The target is a CinA family protein from Oscillospiraceae.

Target sequence: MIIAKCDKVVTKKLDIVTDCVVKYLCEHGITVSTAESCTGGILSSAITSVAGASGIFELGMCCYSERVKESVLGVDEEIISQYGVYSSQTAMAMASGIRKLSNADIGVGITGIAGPHDDSVSGKRAGTVYISVCSEDKEITRELRLYESLAEVTRENVRVESAVSALRMVAELVGLEIKEVI

Starting binder: QNEPEFILLNETENYRLFEFEELGVTKYQIGDKKDPGVSIRIPLTGMSAEEKKARFLEVVAEEEQ

The two are predicted to dock like this:
Amino acid sequence: MIIAKCDKVVTKKLDIVTDCVVKYLCEHGITVSTAESCTGGILSSAITSVAGASGIFELGMCCYSERVKESVLGVDEEIISQYGVYSSQTAMAMASGIRKLSNADIGVGITGIAGPHDDSVSGKRAGTVYISVCSEDKEITRELRLYESLAEVTRENVRVESAVSALRMVAELVGLEIKEVI
Amino acid sequence: QNEPEFILLNETENYRLFEFEELGVTKYQIGDKKDPGVSIRIPLTGMSAEEKKARFLEVVAEEEQ
Repeated sequence: MIIAKCDKVVTKKLDIVTDCVVKYLCEHGITVSTAESCTGGILSSAITSVAGASGIFELGMCCYSERVKESVLGVDEEIISQYGVYSSQTAMAMASGIRKLSNADIGVGITGIAGPHDDSVSGKRAGTVYISVCSEDKEITRELRLYESLAEVTRENVRVESAVSALRMVAELVGLEIKEVI
Repeated sequence: QNEPEFILLNETENYRLFEFEELGVTKYQIGDKKDPGVSIRIPLTGMSAEEKKARFLEVVAEEEQ
């Protein structure tokens, strides 16, 4: 199990949110593609775990190197040089890039520092994550400071919570209200 | 001129609409006054001031639901 090392509460939340979002996308014929860095493919794995996801999931890409972000996703090298690889602007470019590449309705971009070590070059802490979700007419971007909200900041918890947050942002983009009970 | 200038175009109680340049391209961004880590970008190029305001208010209404 890909997420067996993670906090059981965070893993259960991922399952619940994923099921809700993917079923909604299926019901409305809304397609999605994902460009992941620090989450390592957890988001695309969660989406494809829901029966029927093949009808709406176009492409999932885990792009760890700056060169691949530029050459494959079309992230402008000036974005990375000016704002850094851990930035809202890089997440935006990743989301836009995967949406264009796959011709999906929605693109999701995730970049950040899963940890356990802080990033000394940027000075940003482990648990700093940038997520962008975009459609043709709107793009929502968030800076997450998971070290402020997670009970325990571990690499696994940061990665899974980032995937949860990305799905919640997809829900926000499409107008789906998610009522979380646990 | 080392910093992008954000030009305030419209404002509601909880949101602001900005215009700015990024890499030579005009962009439009909505900031959430209660959550500075959130930004929403929308395409407004070629719209009148009235159309930009209408679209901004429409997006704000979606966010406040």

Every structure and binding outcome described here is a prediction, and none has been measured.

Round 1 applies Asp32Ser/Gly37Lys/Ser39Pro to the binder, and computed binding drops sharply. In the starting design, Gly37 and Ser39 form backbone hydrogen bonds with target Glu143 and Thr141, pairing the binder's fourth strand with a target strand. The variant cannot be placed reliably. Proline lacks the amide hydrogen used in such pairing, making it the likeliest cause, though it is not tested alone.

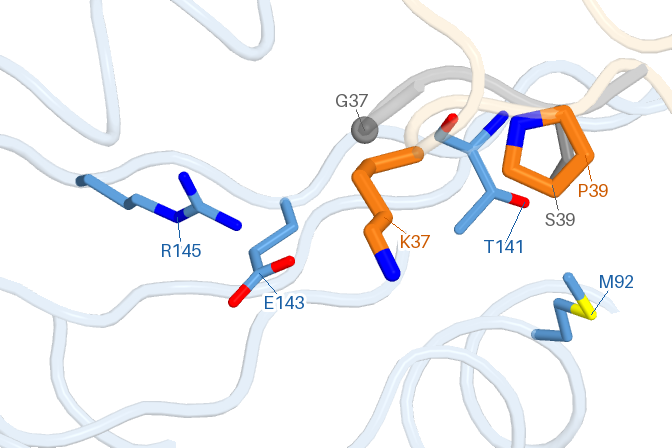
Ser39Pro and Gly37Lys overlaid on the earlier pose near target Thr141 and Glu143, with old side chains gray, new ones orange and target residues blue. Dashes in these pictures mark polar contacts in a single prediction; a bond that most other predictions lack is treated as absent in the text.

Round 2, Ile7Thr/Leu23Arg/Ser39Thr, is predicted to weaken binding. Leu23, in a binder loop, rests against target Glu78 and Ile79. Arginine keeps the Ile79 contact and forms salt bridges with target Asp76 and Glu78. Thr39 retains its backbone bond and reaches target Met92, while position 7 stays off the interface. Exposed salt bridges may not repay the cost of desolvating their charges.

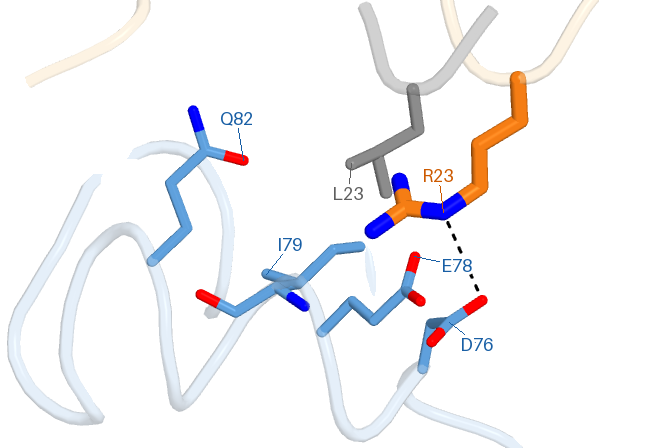
Leu23Arg beside target Asp76, Glu78 and Ile79.

With Leu23Ile/Glu62Asp/Glu63Asp in round 3, computed binding is essentially unchanged. Ile23 touches target Glu78 but loses Ile79. In the binder's helix, both shortened acids lose their salt bridges to target Lys138, and position 63 no longer crowds the like charge of target Glu172. Either these contacts matter little or the losses and the relief offset each other. The starting design remains the current lead.

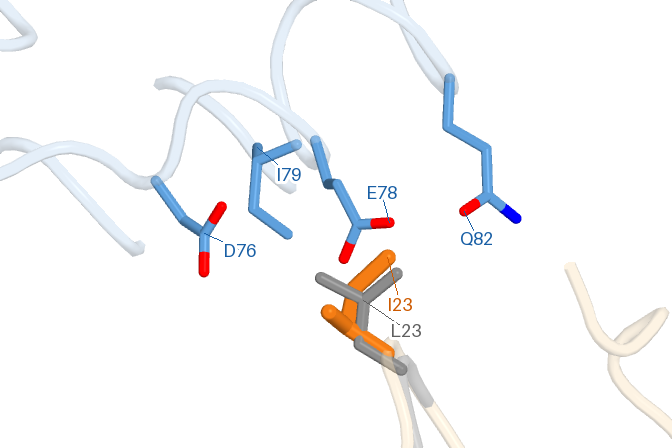
Leu23Ile beside target Glu78 and Ile79.

The modelled interface deteriorates in round 4, with Leu23Phe/Glu63Tyr. Phe23 keeps leucine's partners and adds target Gln82. Tyr63 lies against target Glu172, removing the repulsion but also the salt bridge to target Lys138. Since round 3 tolerates losing that bridge, a poor fit of either ring is a plausible explanation.

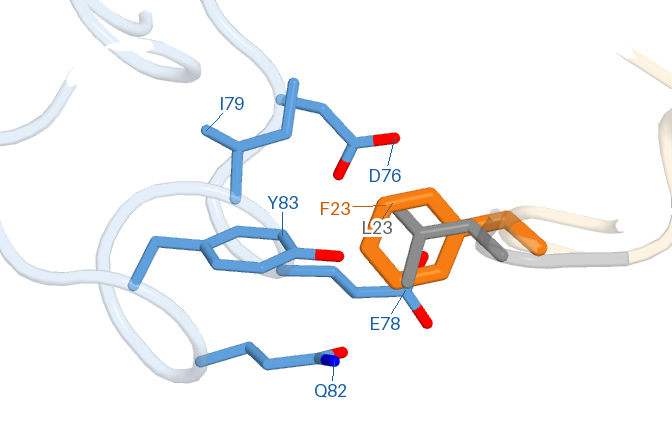
Leu23Phe among target Glu78, Ile79 and Gln82.

Round 5 introduces Gln1Asn/Thr45Glu, which is predicted to stabilize the complex. Both positions lie in binder loops and make no consistent contact with the target before or after, so the contacts do not explain the gain. This variant becomes the current lead.

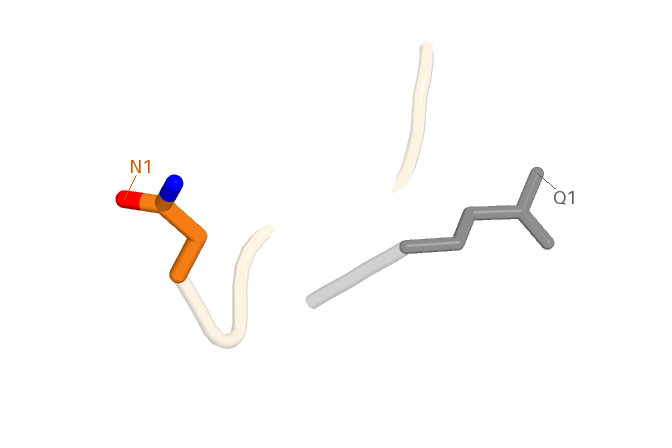
Gln1Asn, with the old binder overlaid on the new pose and no target residue near enough to draw.

In round 6, Lys27Tyr/Ser39Thr makes the design more likely to bind, by the model. Position 27, on the binder's third strand, does not engage the target in either form. Thr39 preserves the backbone bond to target Thr141, and binder Glu22 regains its packing against target Tyr83. Tyrosine and threonine both suit β-strands and may steady the binder's sheet, though Thr39 also appears in the setback of round 2. Both edits carry forward.

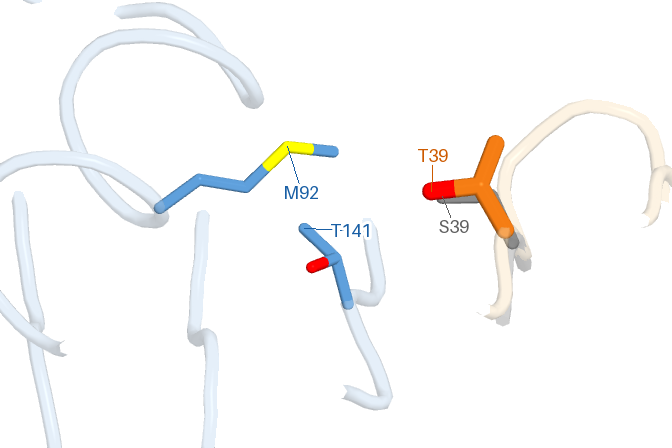
Ser39Thr near target Met92 and Thr141.

Round 7 tries Glu22Leu/Gly37Phe/Ile40Tyr, and the modelled interface deteriorates severely. In the current lead, Glu22 hydrogen-bonds to target Tyr83, Gly37 pairs with target Glu143, and Ile40 leans on target Lys138. The model finds no dependable arrangement for the variant. Leucine cannot make the side-chain hydrogen bond, and the new rings may crowd the paired strands, but their effects cannot be separated.

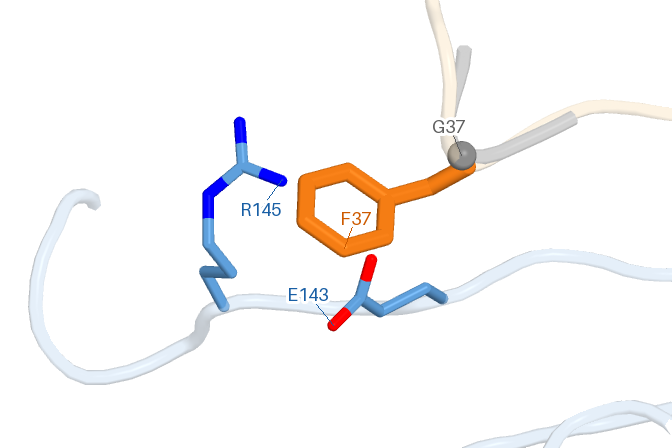
Gly37Phe overlaid on the earlier pose near target Glu143 and Arg145.

Computed binding goes up with Phe6Tyr/Val38Phe/Thr39Ser in round 8. Phe38 takes over valine's contact with target Arg142, and an aromatic face could cover more of that long, positively charged side chain. Ser39 keeps the bond to target Thr141, and position 6 stays clear of the target. The gain comes even though binder Ile42 loses its packing on target Lys138 and binder Glu63 loses its salt bridge there. Phe38 is a plausible but unproven contributor, and all three edits enter the current lead.

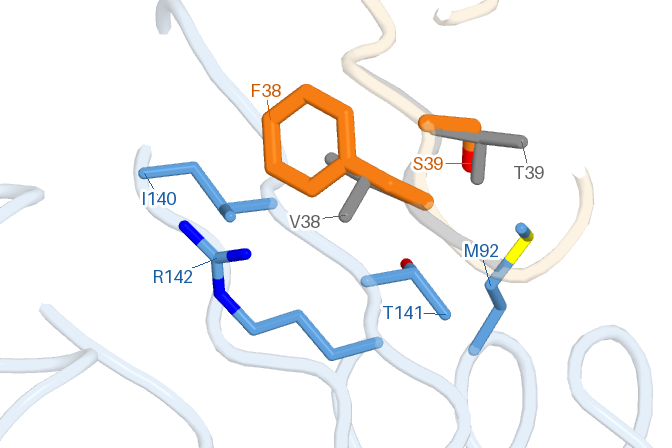
Thr39Ser and Val38Phe alongside target Thr141 and Arg142.

Round 9, Gly37Gln/Ser39Leu/Pro43His, is predicted to destabilize the complex. Positions 37 and 39 keep their backbone bonds, and Gln37 adds packing on target Glu143 and Arg145. His43 preserves proline's contact with target Asp137 and hydrogen-bonds to the backbone of target Glu136. Binder Asp35 and Arg55 also gain salt bridges to target Arg142 and Asp137, respectively. These contacts do not account for the decline; giving up glycine's flexibility or proline's rigidity might cost more than they return.

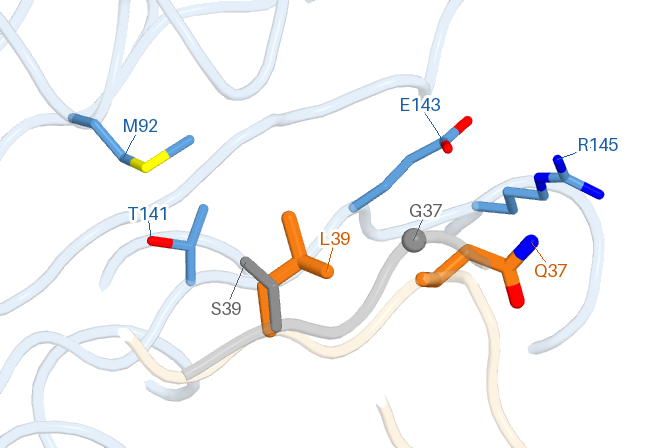
Gly37Gln and Ser39Leu near target Met92, Thr141, Glu143 and Arg145.

After Asn1Ser/Ser39Phe/Ile40Ser in round 10, the design is far less likely to bind, by the model, and its position on the target becomes uncertain. Asn1 only grazes target Gln82, so the strand edits are the stronger suspects. Phenylalanine adds bulk where Ser39 pairs with target Thr141, and serine removes the hydrocarbon that Ile40 lays against target Lys138.

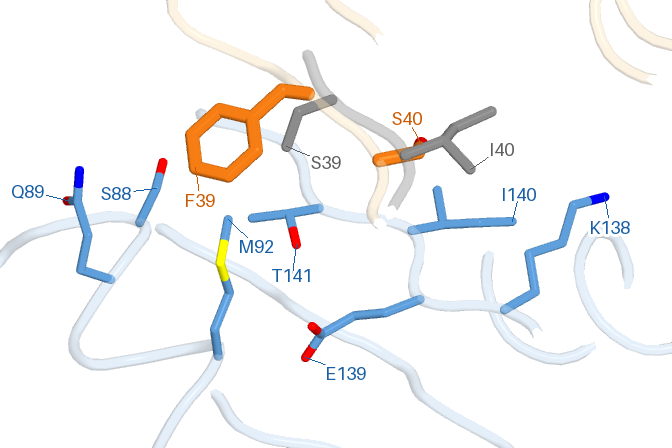
Ser39Phe and Ile40Ser overlaid on the earlier pose near target Met92, Lys138 and Thr141.

Round 11 brings Pro4Leu/Phe38Met/Ile42Tyr and a steep fall in computed binding. No trustworthy placement emerges. Met38 removes the ring that lies on target Arg142, although valine shows that a ring is not required there. Pro4 only brushes target Tyr83, and Ile42 has just a slight touch on target Asp137 and Lys138, so replacing them may instead disturb the binder's own shape.

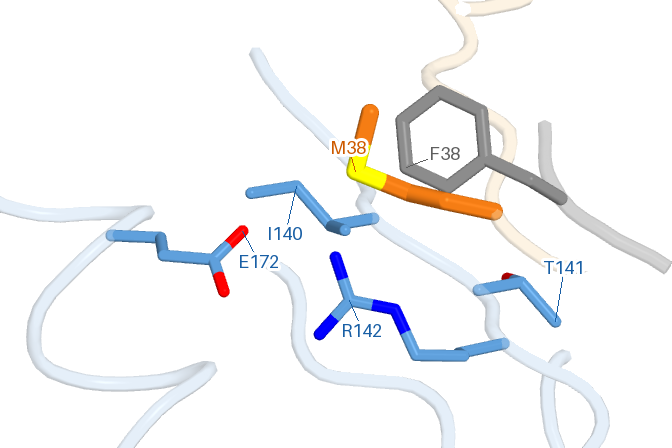
Phe38Met near target Ile140 and Arg142.

In round 12, Arg41Lys/Glu63Asp is predicted to weaken binding greatly. Arg41 lies against target Met92 while its backbone pairs with target Glu139, and Glu63 sits near target Glu172. Both edits preserve charge, yet the model no longer settles on a pose. Asp63 is tolerated in round 3, on an earlier design, which points tentatively to lysine being a poor substitute for arginine's broad, flat end.

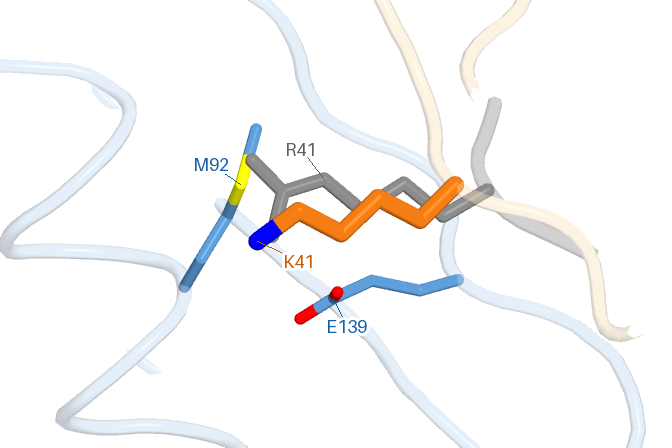
Arg41Lys overlaid on the earlier pose near target Met92 and Glu139.

Computed binding goes down in round 13, with Arg41Ser/Arg55Lys. Ser41 maintains the backbone bond to target Glu139 but loses target Met92. Lys55, in the binder's helix, gives up a marginal contact with target Asp137, while binder Glu22 picks up target Ile79. The result fits a role for arginine against Met92, though it leaves unexplained why the serine variant holds its pose and the lysine variant does not.

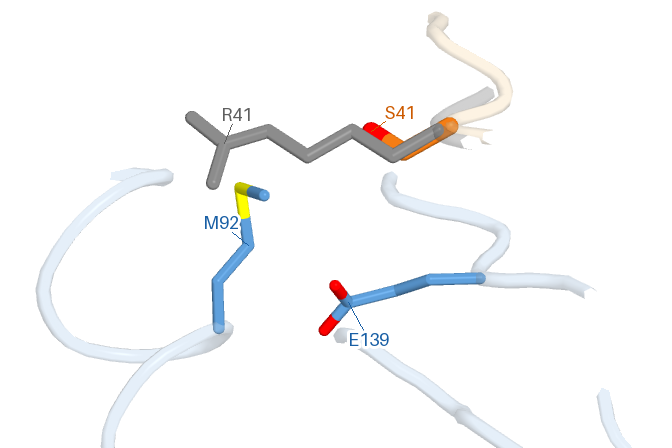
Arg41Ser near target Met92 and Glu139.

Round 14 tests Leu23Met/Phe38Trp, which is predicted to destabilize the complex substantially. Met23 touches target Asp76, Glu78 and Ile79, just as leucine does in the current lead. Trp38 still lies on target Arg142, and binder Ile40 gains contact with target Ile140. Nothing in these contacts explains so large a loss, though methionine's flexibility or tryptophan's bulk could contribute.

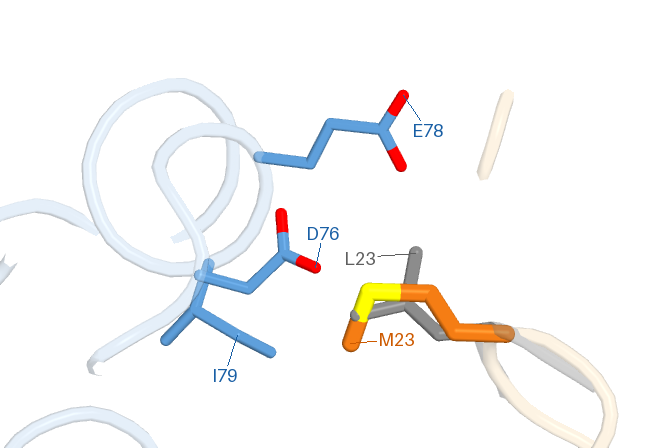
Leu23Met beside target Asp76, Glu78 and Ile79.

With Asn2Asp/Ile40Ala/Glu62Asp in round 15, the modelled interface deteriorates drastically, leaving no credible pose. Asn2 bonds to target Gln82 through its backbone, which aspartate could in principle still do. The other edits shorten side chains that meet target Lys138, Ile40 by packing and Glu62 by a salt bridge. Because round 3 tolerates Asp62, and rounds 7 and 10 also lose the pose when Ile40 changes, Ala40 is the leading suspect.

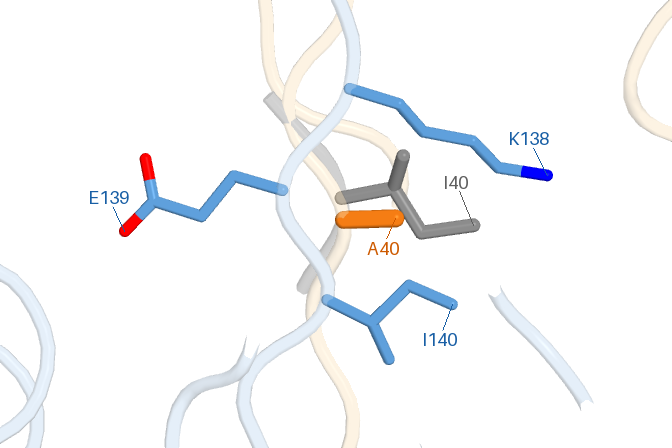
Ile40Ala near target Lys138, Glu139 and Ile140.

The best design overall comes from round 8. It carries Gln1Asn/Phe6Tyr/Lys27Tyr/Val38Phe/Thr45Glu, with position 39 back to serine. Its interface is modelled with confidence, and it is predicted to bind far better than the starting design.

Final binder: NNEPEYILLNETENYRLFEFEELGVTYYQIGDKKDPGFSIRIPLEGMSAEEKKARFLEVVAEEEQ

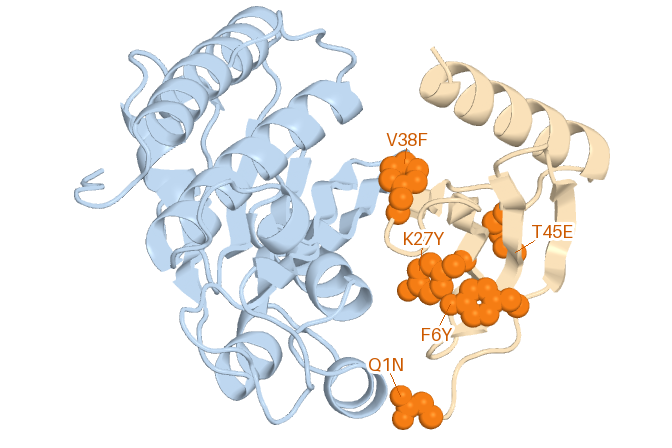
The final complex, with the target pale blue, the binder pale orange and side chains that differ from the start as orange spheres.

The predictions favor a binder that pairs with the target's strand, with backbone bonds from binder positions 37, 39 and 41 to target Glu143, Thr141 and Glu139. Along this stretch they favor glycine at 37, phenylalanine at 38 against target Arg142, a small serine or threonine at 39, isoleucine at 40 against target Lys138, and arginine at 41 against target Met92. Binder Pro43 on target Asp137 and binder Glu62 paired with target Lys138 flank it. On the target's helical patch, the preferred design has binder Glu22 bonded to Tyr83, a compact aliphatic residue at 23 against Glu78 and Ile79, and the backbone of binder Asn2 meeting Gln82.

The model disfavors variants with proline or bulky residues at 39, tryptophan or methionine at 38, long or aromatic residues at 23, or replacements for Gly37, Ile40 and Arg41. Each of these is seen only alongside other edits, so the preferences are inferences. Extra salt bridges and contacts do not by themselves raise computed binding, and the gains all come with the strand pairing intact.